User: The target is Gp63, from Naesvirus, and the binder is a nanobody.
Target sequence: MSFAIQLIKARNARAWSAPELSRRAGVRHSLIYDFEADKRLPNLKTLLRLADALGVTLDWLCGRSSE
Starting binder sequence: EVQLVESGGGQVETGGSLRLSCQASGSTFTITAWAWFRQRPGKEREFVATIDNIDGETTYGSSVKGRFTISRDNAKSTVYLQMNSLKPEDTAVYYCYAALKNGGSWGQGTQVTVSS

In silico complex, binder last:
Amino acid sequence: MSFAIQLIKARNARAWSAPELSRRAGVRHSLIYDFEADKRLPNLKTLLRLADALGVTLDWLCGRSSE
Amino acid sequence: EVQLVESGGGQVETGGSLRLSCQASGSTFTITAWAWFRQRPGKEREFVATIDNIDGETTYGSSVKGRFTISRDNAKSTVYLQMNSLKPEDTAVYYCYAALKNGGSWGQGTQVTVSS
Repeated sequence: MSFAIQLIKARNARAWSAPELSRRAGVRHSLIYDFEADKRLPNLKTLLRLADALGVTLDWLCGRSSE
Repeated sequence: EVQLVESGGGQVETGGSLRLSCQASGSTFTITAWAWFRQRPGKEREFVATIDNIDGETTYGSSVKGRFTISRDNAKSTVYLQMNSLKPEDTAVYYCYAALKNGGSWGQGTQVTVSS
């Protein structure tokens, strides 16, 4: 499962807009748009911020773990 | 690799409907999810809808929820997007995306134009 799809799923499960995820994770919303459009991948620091804000594991968010 | 071909785009009046299709060539057992994205004029590419290929779970962007429906036909290696109650704001190039184990594959895009 691609990171873009997992990020979209996690954000929508919390009923957050992309700007809301941006505020909660401390990540610029232009980067949120890029990640969700599969234009680029986050660096490790950004990945950790997203996982912590969304309450998901890194394995799940990166598409390595099935739930 | 997986090749994706979209069809069903075109011009329609406000309030109308269109159905997009996207067919994959290659192995359907490697596609874990389907998605539709769109790029509106002057805007970044944005998420529209996704369907998990195994269990059929769907997720929609807030601007299309209730109006668009994603579905798939595994026997035909095809994903669909039924677009109802179309608005001029839905005018965009629509892209099919197939999620694979390690990233994904994109279609070439199909134009949807909604006139007033």
All structures and all changes in binding discussed here are predicted, not measured.
Round one pairs two mutations, A35L and A99I, with residues counted straight along each chain. In the binder, A35 is in CDR1 and lightly touches the target's I5, while A99 is in CDR3 and grazes the target's M1, S2 and I5. Were the binder to carry A35L and A99I, how would it fare against the target relative to the starting design?

Expert: Likely worse than the starting design, which therefore stays as the reference. Neither L35 nor I99 is placed reliably in the model, so their new contacts can't be read. Both mutations put a bulkier nonpolar side chain where an alanine had only light contact, and one or both may be too large for the space. The pair can't say which matters more.

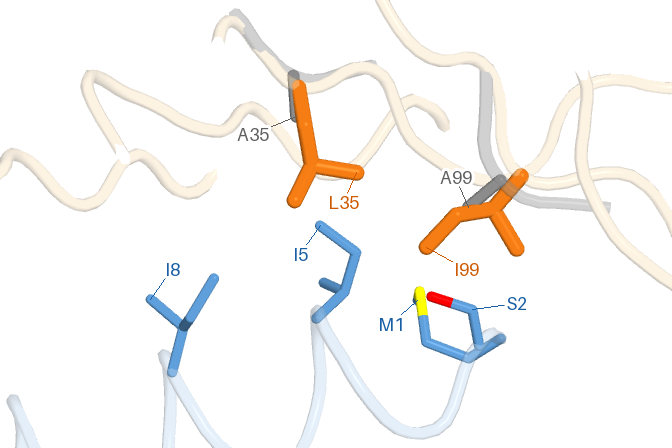
Close-up of A35L and A99I laid onto the earlier design's pose, near M1, S2, I5 and I8 of the target, with old side chains gray, new ones orange and target residues blue. Each close-up shows one of several predicted models, with close polar atoms joined by dashes; only those that persist from model to model count as bonds in the text.

User: Next come K101R and G104K, both in CDR3. K101 only brushes the target's M1, and G104 has no lasting contact with the target. Is the K101R and G104K variant predicted to strengthen or weaken binding?

Expert: Predicted to strengthen it, so the reference now carries both mutations. R101 still just brushes M1, but K104 lies against the target's D38 and forms a salt bridge with it. Elsewhere, the binder's R45 gains a hydrogen bond to the backbone of A37, while F37 loses its packing on I8 and E44 its packing on Y33. A positive lysine meeting a negative aspartate is the likeliest source of the gain, though the two mutations were not separated.

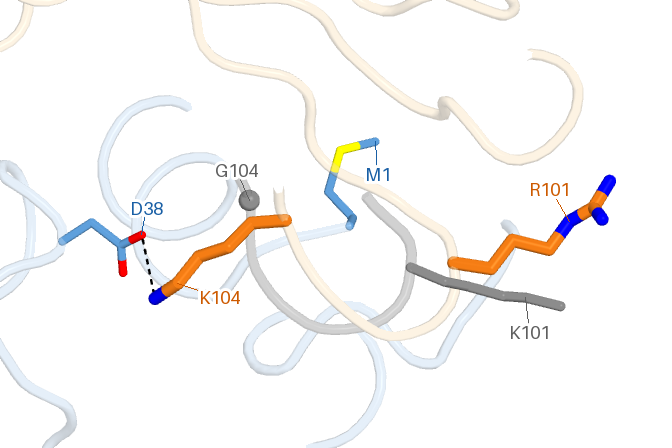
Close-up of K101R and G104K, with M1 and D38 of the target.

User: Now D52T, in CDR2. D52 forms a salt bridge with the target's K9. Choose one label for D52T: beneficial, detrimental or neutral.

Expert: Detrimental, and by a wide margin in the predictions. The reference keeps D52. T52 has no dependable position in the model, but threonine carries no charge, so it can't replace the salt bridge to K9. That loss probably explains much of the drop.

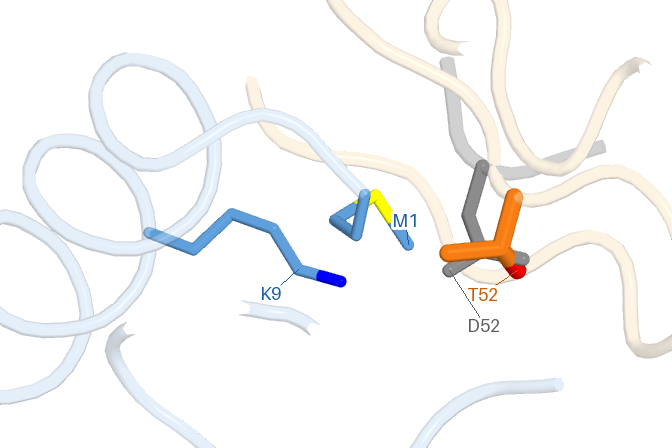
Close-up of D52T, with M1 and K9 of the target.

User: L100W and K104N go together in CDR3. The backbone of L100 hydrogen-bonds with the backbone of the target's M1, and K104 holds its salt bridge with D38. Quick sanity check on the pair: gain, loss or wash?

Expert: A predicted loss, so L100 and K104 both stay. Neither new side chain is modelled with confidence. Asparagine is polar but uncharged, so it can't keep the salt bridge with D38, which may account for part of the decline. What the tryptophan contributes can't be separated out.

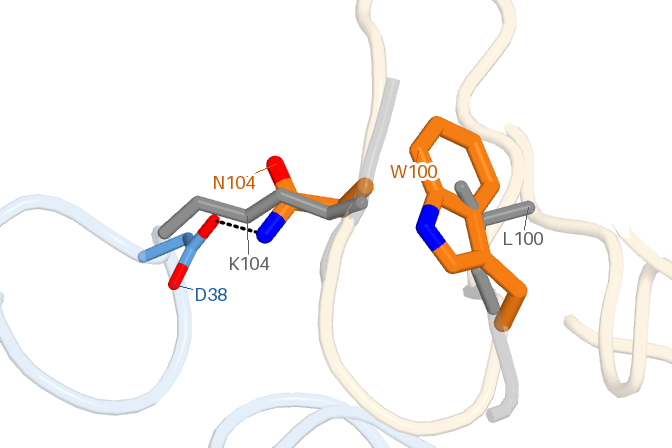
Close-up of L100W and K104N, with D38 of the target.

User: This round trims two side chains: T59S in CDR2 and A99G in CDR3. T59 packs against the target's N12, and A99 lightly touches M1 and S2. Is it correct to say that this variant outperforms the reference in binding the target?

Expert: Incorrect; it is predicted to underperform badly, and the reference is unchanged. S59 and G99 both lack a trustworthy placement. Each mutation removes a methyl group, so lost contact surface is a reasonable suspect, but the two effects can't be told apart.

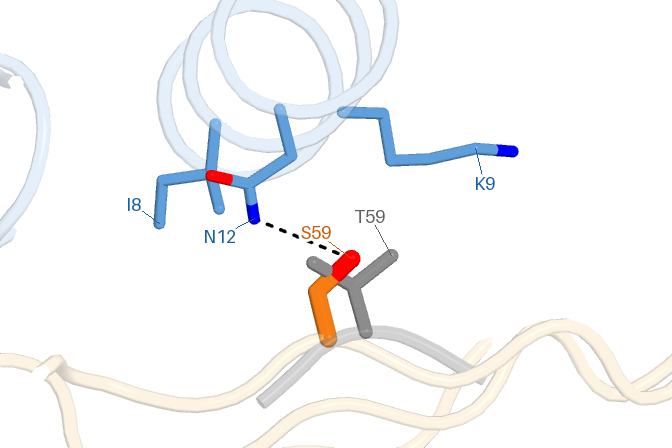
Close-up of T59S, with I8, K9 and N12 of the target.

User: T32E is alone this time. T32, in CDR1, packs against the target's M1. I'm curious whether T32E leaves the target bound more firmly than the reference does.

Expert: Yes, more firmly, according to the prediction, and E32 joins the reference. The glutamate still packs on M1, and its side chain adds a hydrogen bond to M1's backbone. The longer, polar side chain probably helps by making that extra bond without giving up the old contact.

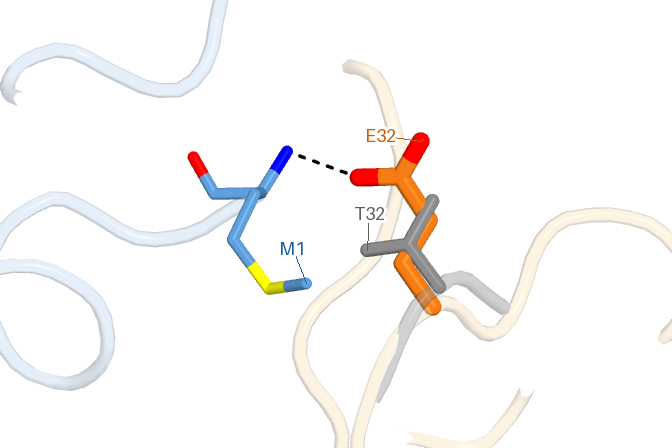
Close-up of T32E, with M1 of the target.

User: Back to CDR2 with D52E, again at the residue that pairs with the target's K9. This mutation keeps the negative charge but lengthens the side chain. Were the binder to carry D52E, how would it fare relative to the reference?

Expert: Likely worse than the reference, so D52 stays for now. Yet E52 keeps the salt bridge with K9 and also packs against it. The contacts don't explain the decline; they show only that keeping the charge is not enough here.

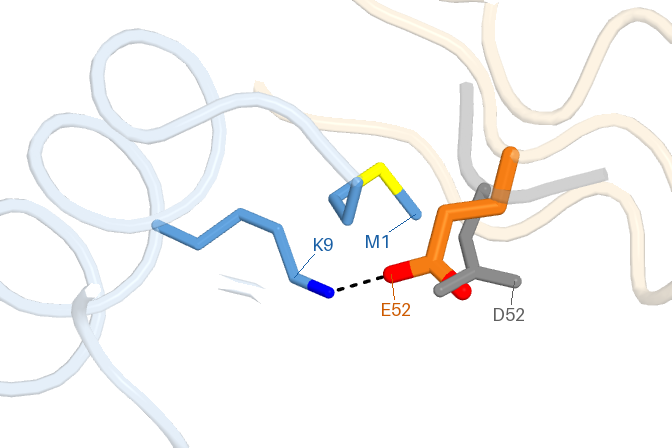
Close-up of D52E, with M1 and K9 of the target.

User: Next is A99V in CDR3, where A99 makes slight contact with the target's M1, S2 and I5. Is the A99V variant predicted to strengthen or weaken binding?

Expert: Predicted to weaken it, and heavily, so A99 remains. V99 actually packs more firmly on M1 and S2, but the light touch on I5 is gone. The extra bulk may be a poor fit at this spot, a reading that also suits the earlier pair containing A99I. More contact with one residue doesn't guarantee a better interface.

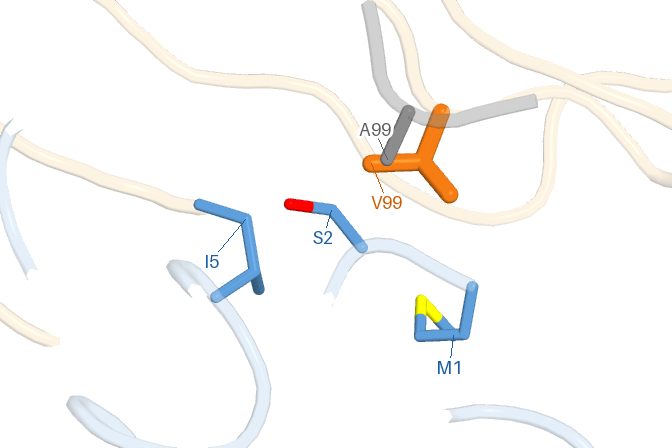
Close-up of A99V, with M1, S2 and I5 of the target.

User: Two CDR3 mutations come together here, Y97N and K104Y. Y97 hydrogen-bonds to the target's S2 and D38 and packs on I5 and D38. K104 packs on D38 and forms a salt bridge with it. Choose one label for the pair: beneficial, detrimental or neutral.

Expert: Detrimental, with a large predicted drop; the reference keeps Y97 and K104. Neither replacement settles into a pose worth trusting. Asparagine lacks tyrosine's aromatic ring, and tyrosine lacks lysine's positive charge, so both anchors near D38 are probably weakened at once. How the damage divides between them is unknown.

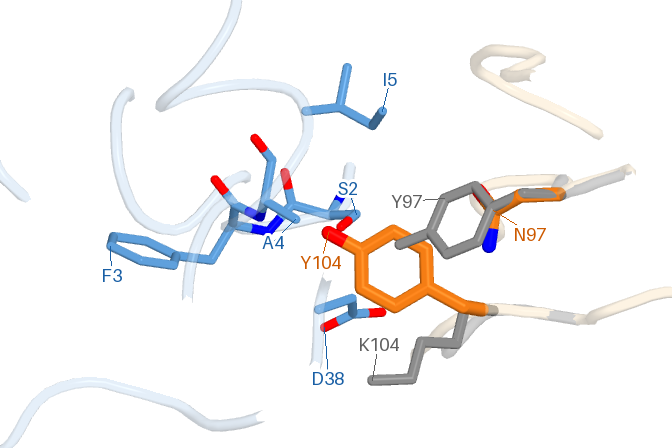
Close-up of Y97N and K104Y laid onto the earlier design's pose, with S2, F3, A4, I5 and D38 of the target.

User: W34M in CDR1 is paired with T50L in CDR2. W34 has no steady contact with the target, and T50 only brushes I5. Quick sanity check on W34M with T50L: gain, loss or wash?

Expert: A gain, and a large one in the predictions. Both mutations enter the reference. M34 still makes no steady contact, while L50 packs on the target's I5 and K9, and the binder's A99 now packs on I5 too. Leucine's nonpolar side chain likely suits isoleucine better than threonine's does. Still, W34M could be helping from within the binder, and this round can't rule that out.

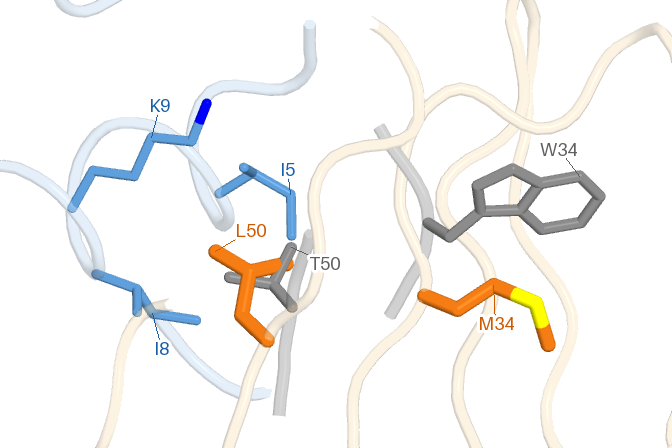
Close-up of W34M and T50L, with I5, I8 and K9 of the target.

User: A33L in CDR1 now joins T59I in CDR2. A33 packs on the target's M1 and I5, and T59 packs on N12. Is it correct to say that this variant outperforms the reference?

Expert: Incorrect; it is expected to underperform by a wide margin, and the reference holds. The model gives no clear position for L33 or I59. Leucine may be too bulky beside M1 and I5, and isoleucine gives up threonine's polar hydroxyl near N12. Either change, or both, could be at fault.

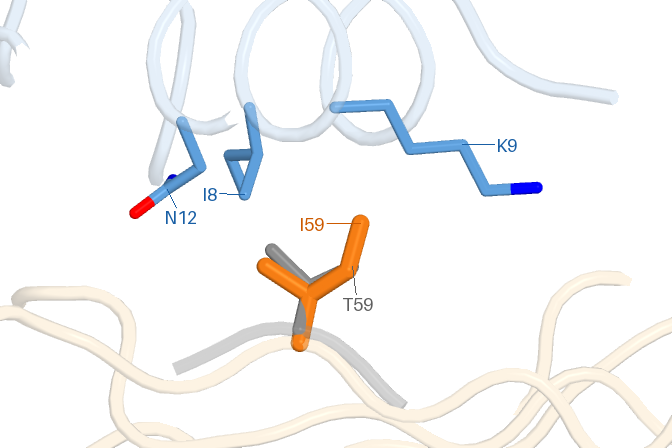
Close-up of T59I, with I8, K9 and N12 of the target.

User: D52M and T59W are both in CDR2. D52 packs on the target's K9 and forms a salt bridge with it, while T59 packs on N12. I'm curious whether this pair leaves the target bound more firmly than the reference does.

Expert: No, just as firmly, by the prediction, so neither mutation is carried forward. M52 packs on M1 and I5, and W59 reaches K9, N12 and A13. In exchange, the salt bridge to K9 disappears, E32 loses its hydrogen bond to M1's backbone, and A33 no longer packs on M1 or I5. The new nonpolar and aromatic contacts may roughly offset those losses.

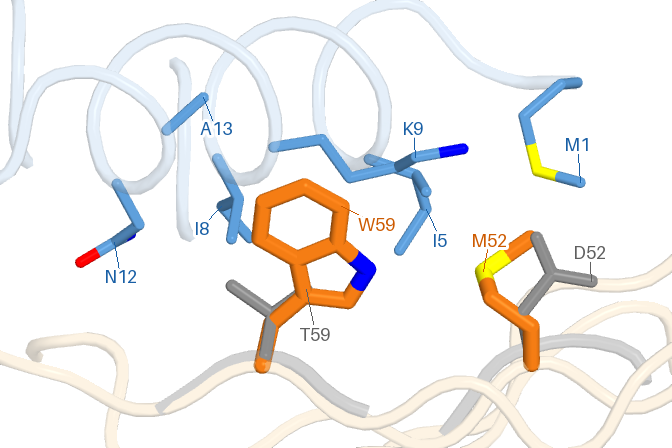
Close-up of D52M and T59W, with M1, I5, I8, K9, N12 and A13 of the target.

User: A33W tests a much larger side chain in CDR1, where A33 rests on the target's M1 and I5. Were the binder to carry A33W, how would it fare relative to the reference?

Expert: Likely far worse than the reference, which keeps A33. W33 packs on I5 and K9, but the neighboring E32 loses both its packing on M1 and its hydrogen bond to M1's backbone. The big aromatic side chain probably displaces more useful contact than it adds.

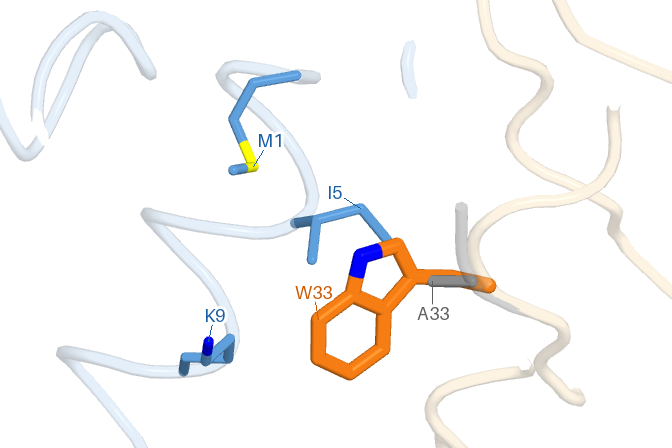
Close-up of A33W, with M1, I5 and K9 of the target.

User: A33L returns, this time with K104R in CDR3. A33 packs on the target's M1 and I5. K104 packs on D38, and its side chain hydrogen-bonds to D38's backbone. Is this variant predicted to strengthen or weaken binding?

Expert: Predicted to weaken it, and strongly, so the reference is unchanged. Neither L33 nor R104 has a pose to rely on. Arginine keeps the positive charge, so lost charge can't be the cause. Added bulk at position 33 is a plausible one, since A33L was also part of an earlier weak pair, but K104R may contribute.

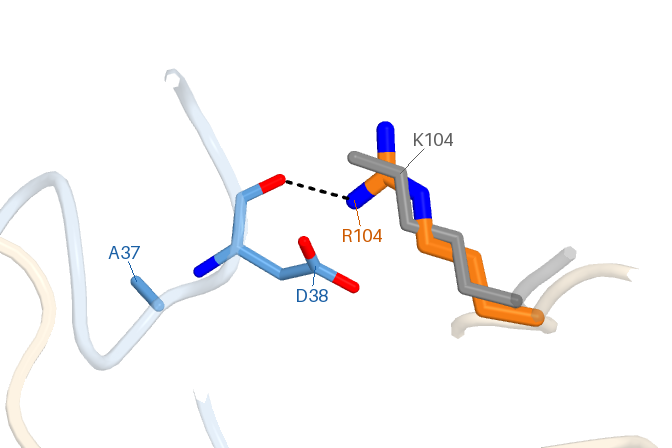
Close-up of K104R, with A37 and D38 of the target.

User: D52E comes back, now alongside I54K, also in CDR2. D52 packs on the target's K9 and forms a salt bridge with it, and I54 barely reaches M1. Choose one label for the pair: beneficial, detrimental or neutral.

Expert: Beneficial, by the prediction, and the reference takes on both. E52 keeps the salt bridge and packs on both K9 and M1, while K54 just brushes the target's E67. A33 stops packing on I5. The lysine's positive charge near negative E67 may help a little. D52E alone looked worse earlier, but on a reference without M34 and L50, so either I54K or the changed surroundings could account for the difference.

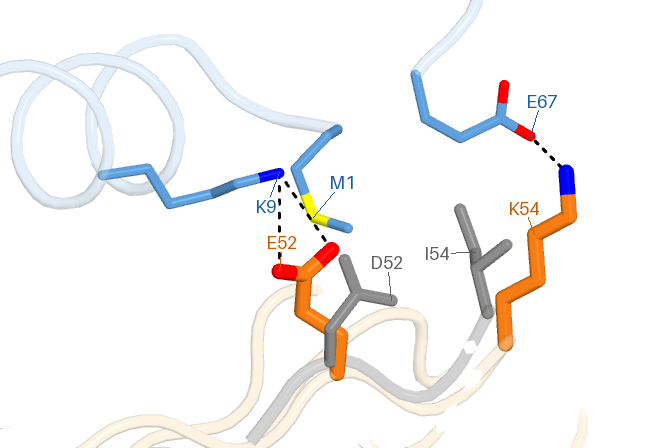
Close-up of D52E and I54K, with M1, K9 and E67 of the target.

User: Position 52 changes once more, with E52Y. E52 packs on the target's M1 and K9 and holds the salt bridge with K9. Quick sanity check on E52Y: gain, loss or wash?

Expert: A loss, and a large one as modelled, so E52 stays. Y52 packs on M1, I5 and K9, and K104 regains a salt bridge with D38, but L50 no longer packs on K9. Tyrosine can't supply the negative charge that pairs with K9, and the additional contacts apparently don't make up for it.

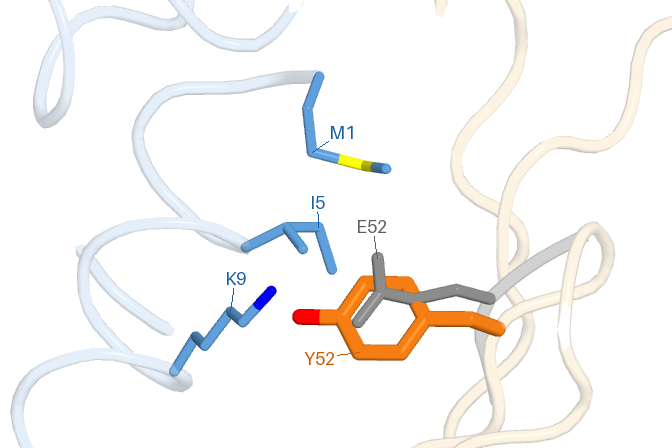
Close-up of E52Y, with M1, I5 and K9 of the target.

User: Which design comes out best overall, and what does it carry?

Expert: The best is the one from the round that paired D52E with I54K. Relative to the start it carries T32E, W34M, T50L, D52E, I54K, K101R and G104K, and it is predicted to bind far better than the starting design.
Final binder sequence: EVQLVESGGGQVETGGSLRLSCQASGSTFTIEAMAWFRQRPGKEREFVALIENKDGETTYGSSVKGRFTISRDNAKSTVYLQMNSLKPEDTAVYYCYAALRNGKSWGQGTQVTVSS

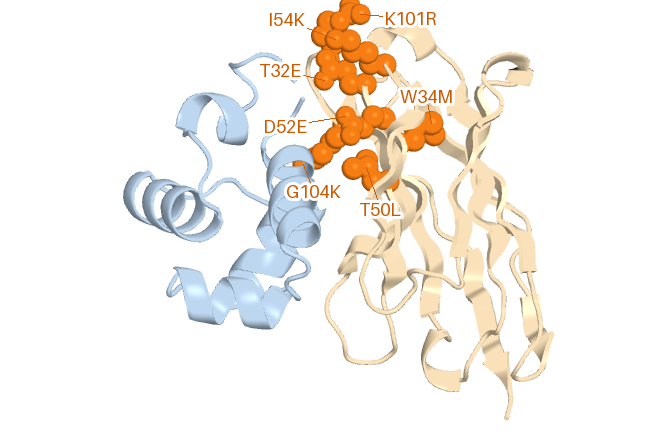
The whole final complex, with the target pale blue, the binder pale orange, and the side chains that differ from the start shown as orange spheres.

User: So what does this target want from a binder?

Expert: The predictions favor matching charge at two places and keeping a close nonpolar fit between them. At position 52, an acidic side chain should face the target's K9. Threonine and tyrosine there both look much worse, and methionine only broke even alongside T59W. Whether aspartate or glutamate is better seems to depend on the surroundings.

At the other end, position 104 favors lysine beside D38. Asparagine, tyrosine and arginine all appeared in weaker variants, though always with a second mutation. Y97 also packs on D38 and hydrogen-bonds to it, so an aromatic side chain with a polar group looks worth keeping, though its one replacement was also part of a pair.

Between these, position 50 favors a nonpolar side chain such as leucine against I5 and K9, with the caveat that it arrived with W34M. Position 32 favors glutamate, which packs on M1. Positions 33 and 99 favor alanine: tryptophan at 33 and valine at 99 each look far worse alone, so avoid bulk there. Trimming 99 to glycine also appeared in a poor pair. T59 suits N12; serine and isoleucine came up in much weaker pairs, and tryptophan in one that only matched the reference.

The framework contributes too, with F37 and F47 on I8, W106 on A37, and E44 and E46 on Y33. These positions were never varied, so the safest course is to leave them alone. E44 does sit near the target's D34, which has the same charge, and that makes it a reasonable place to test next.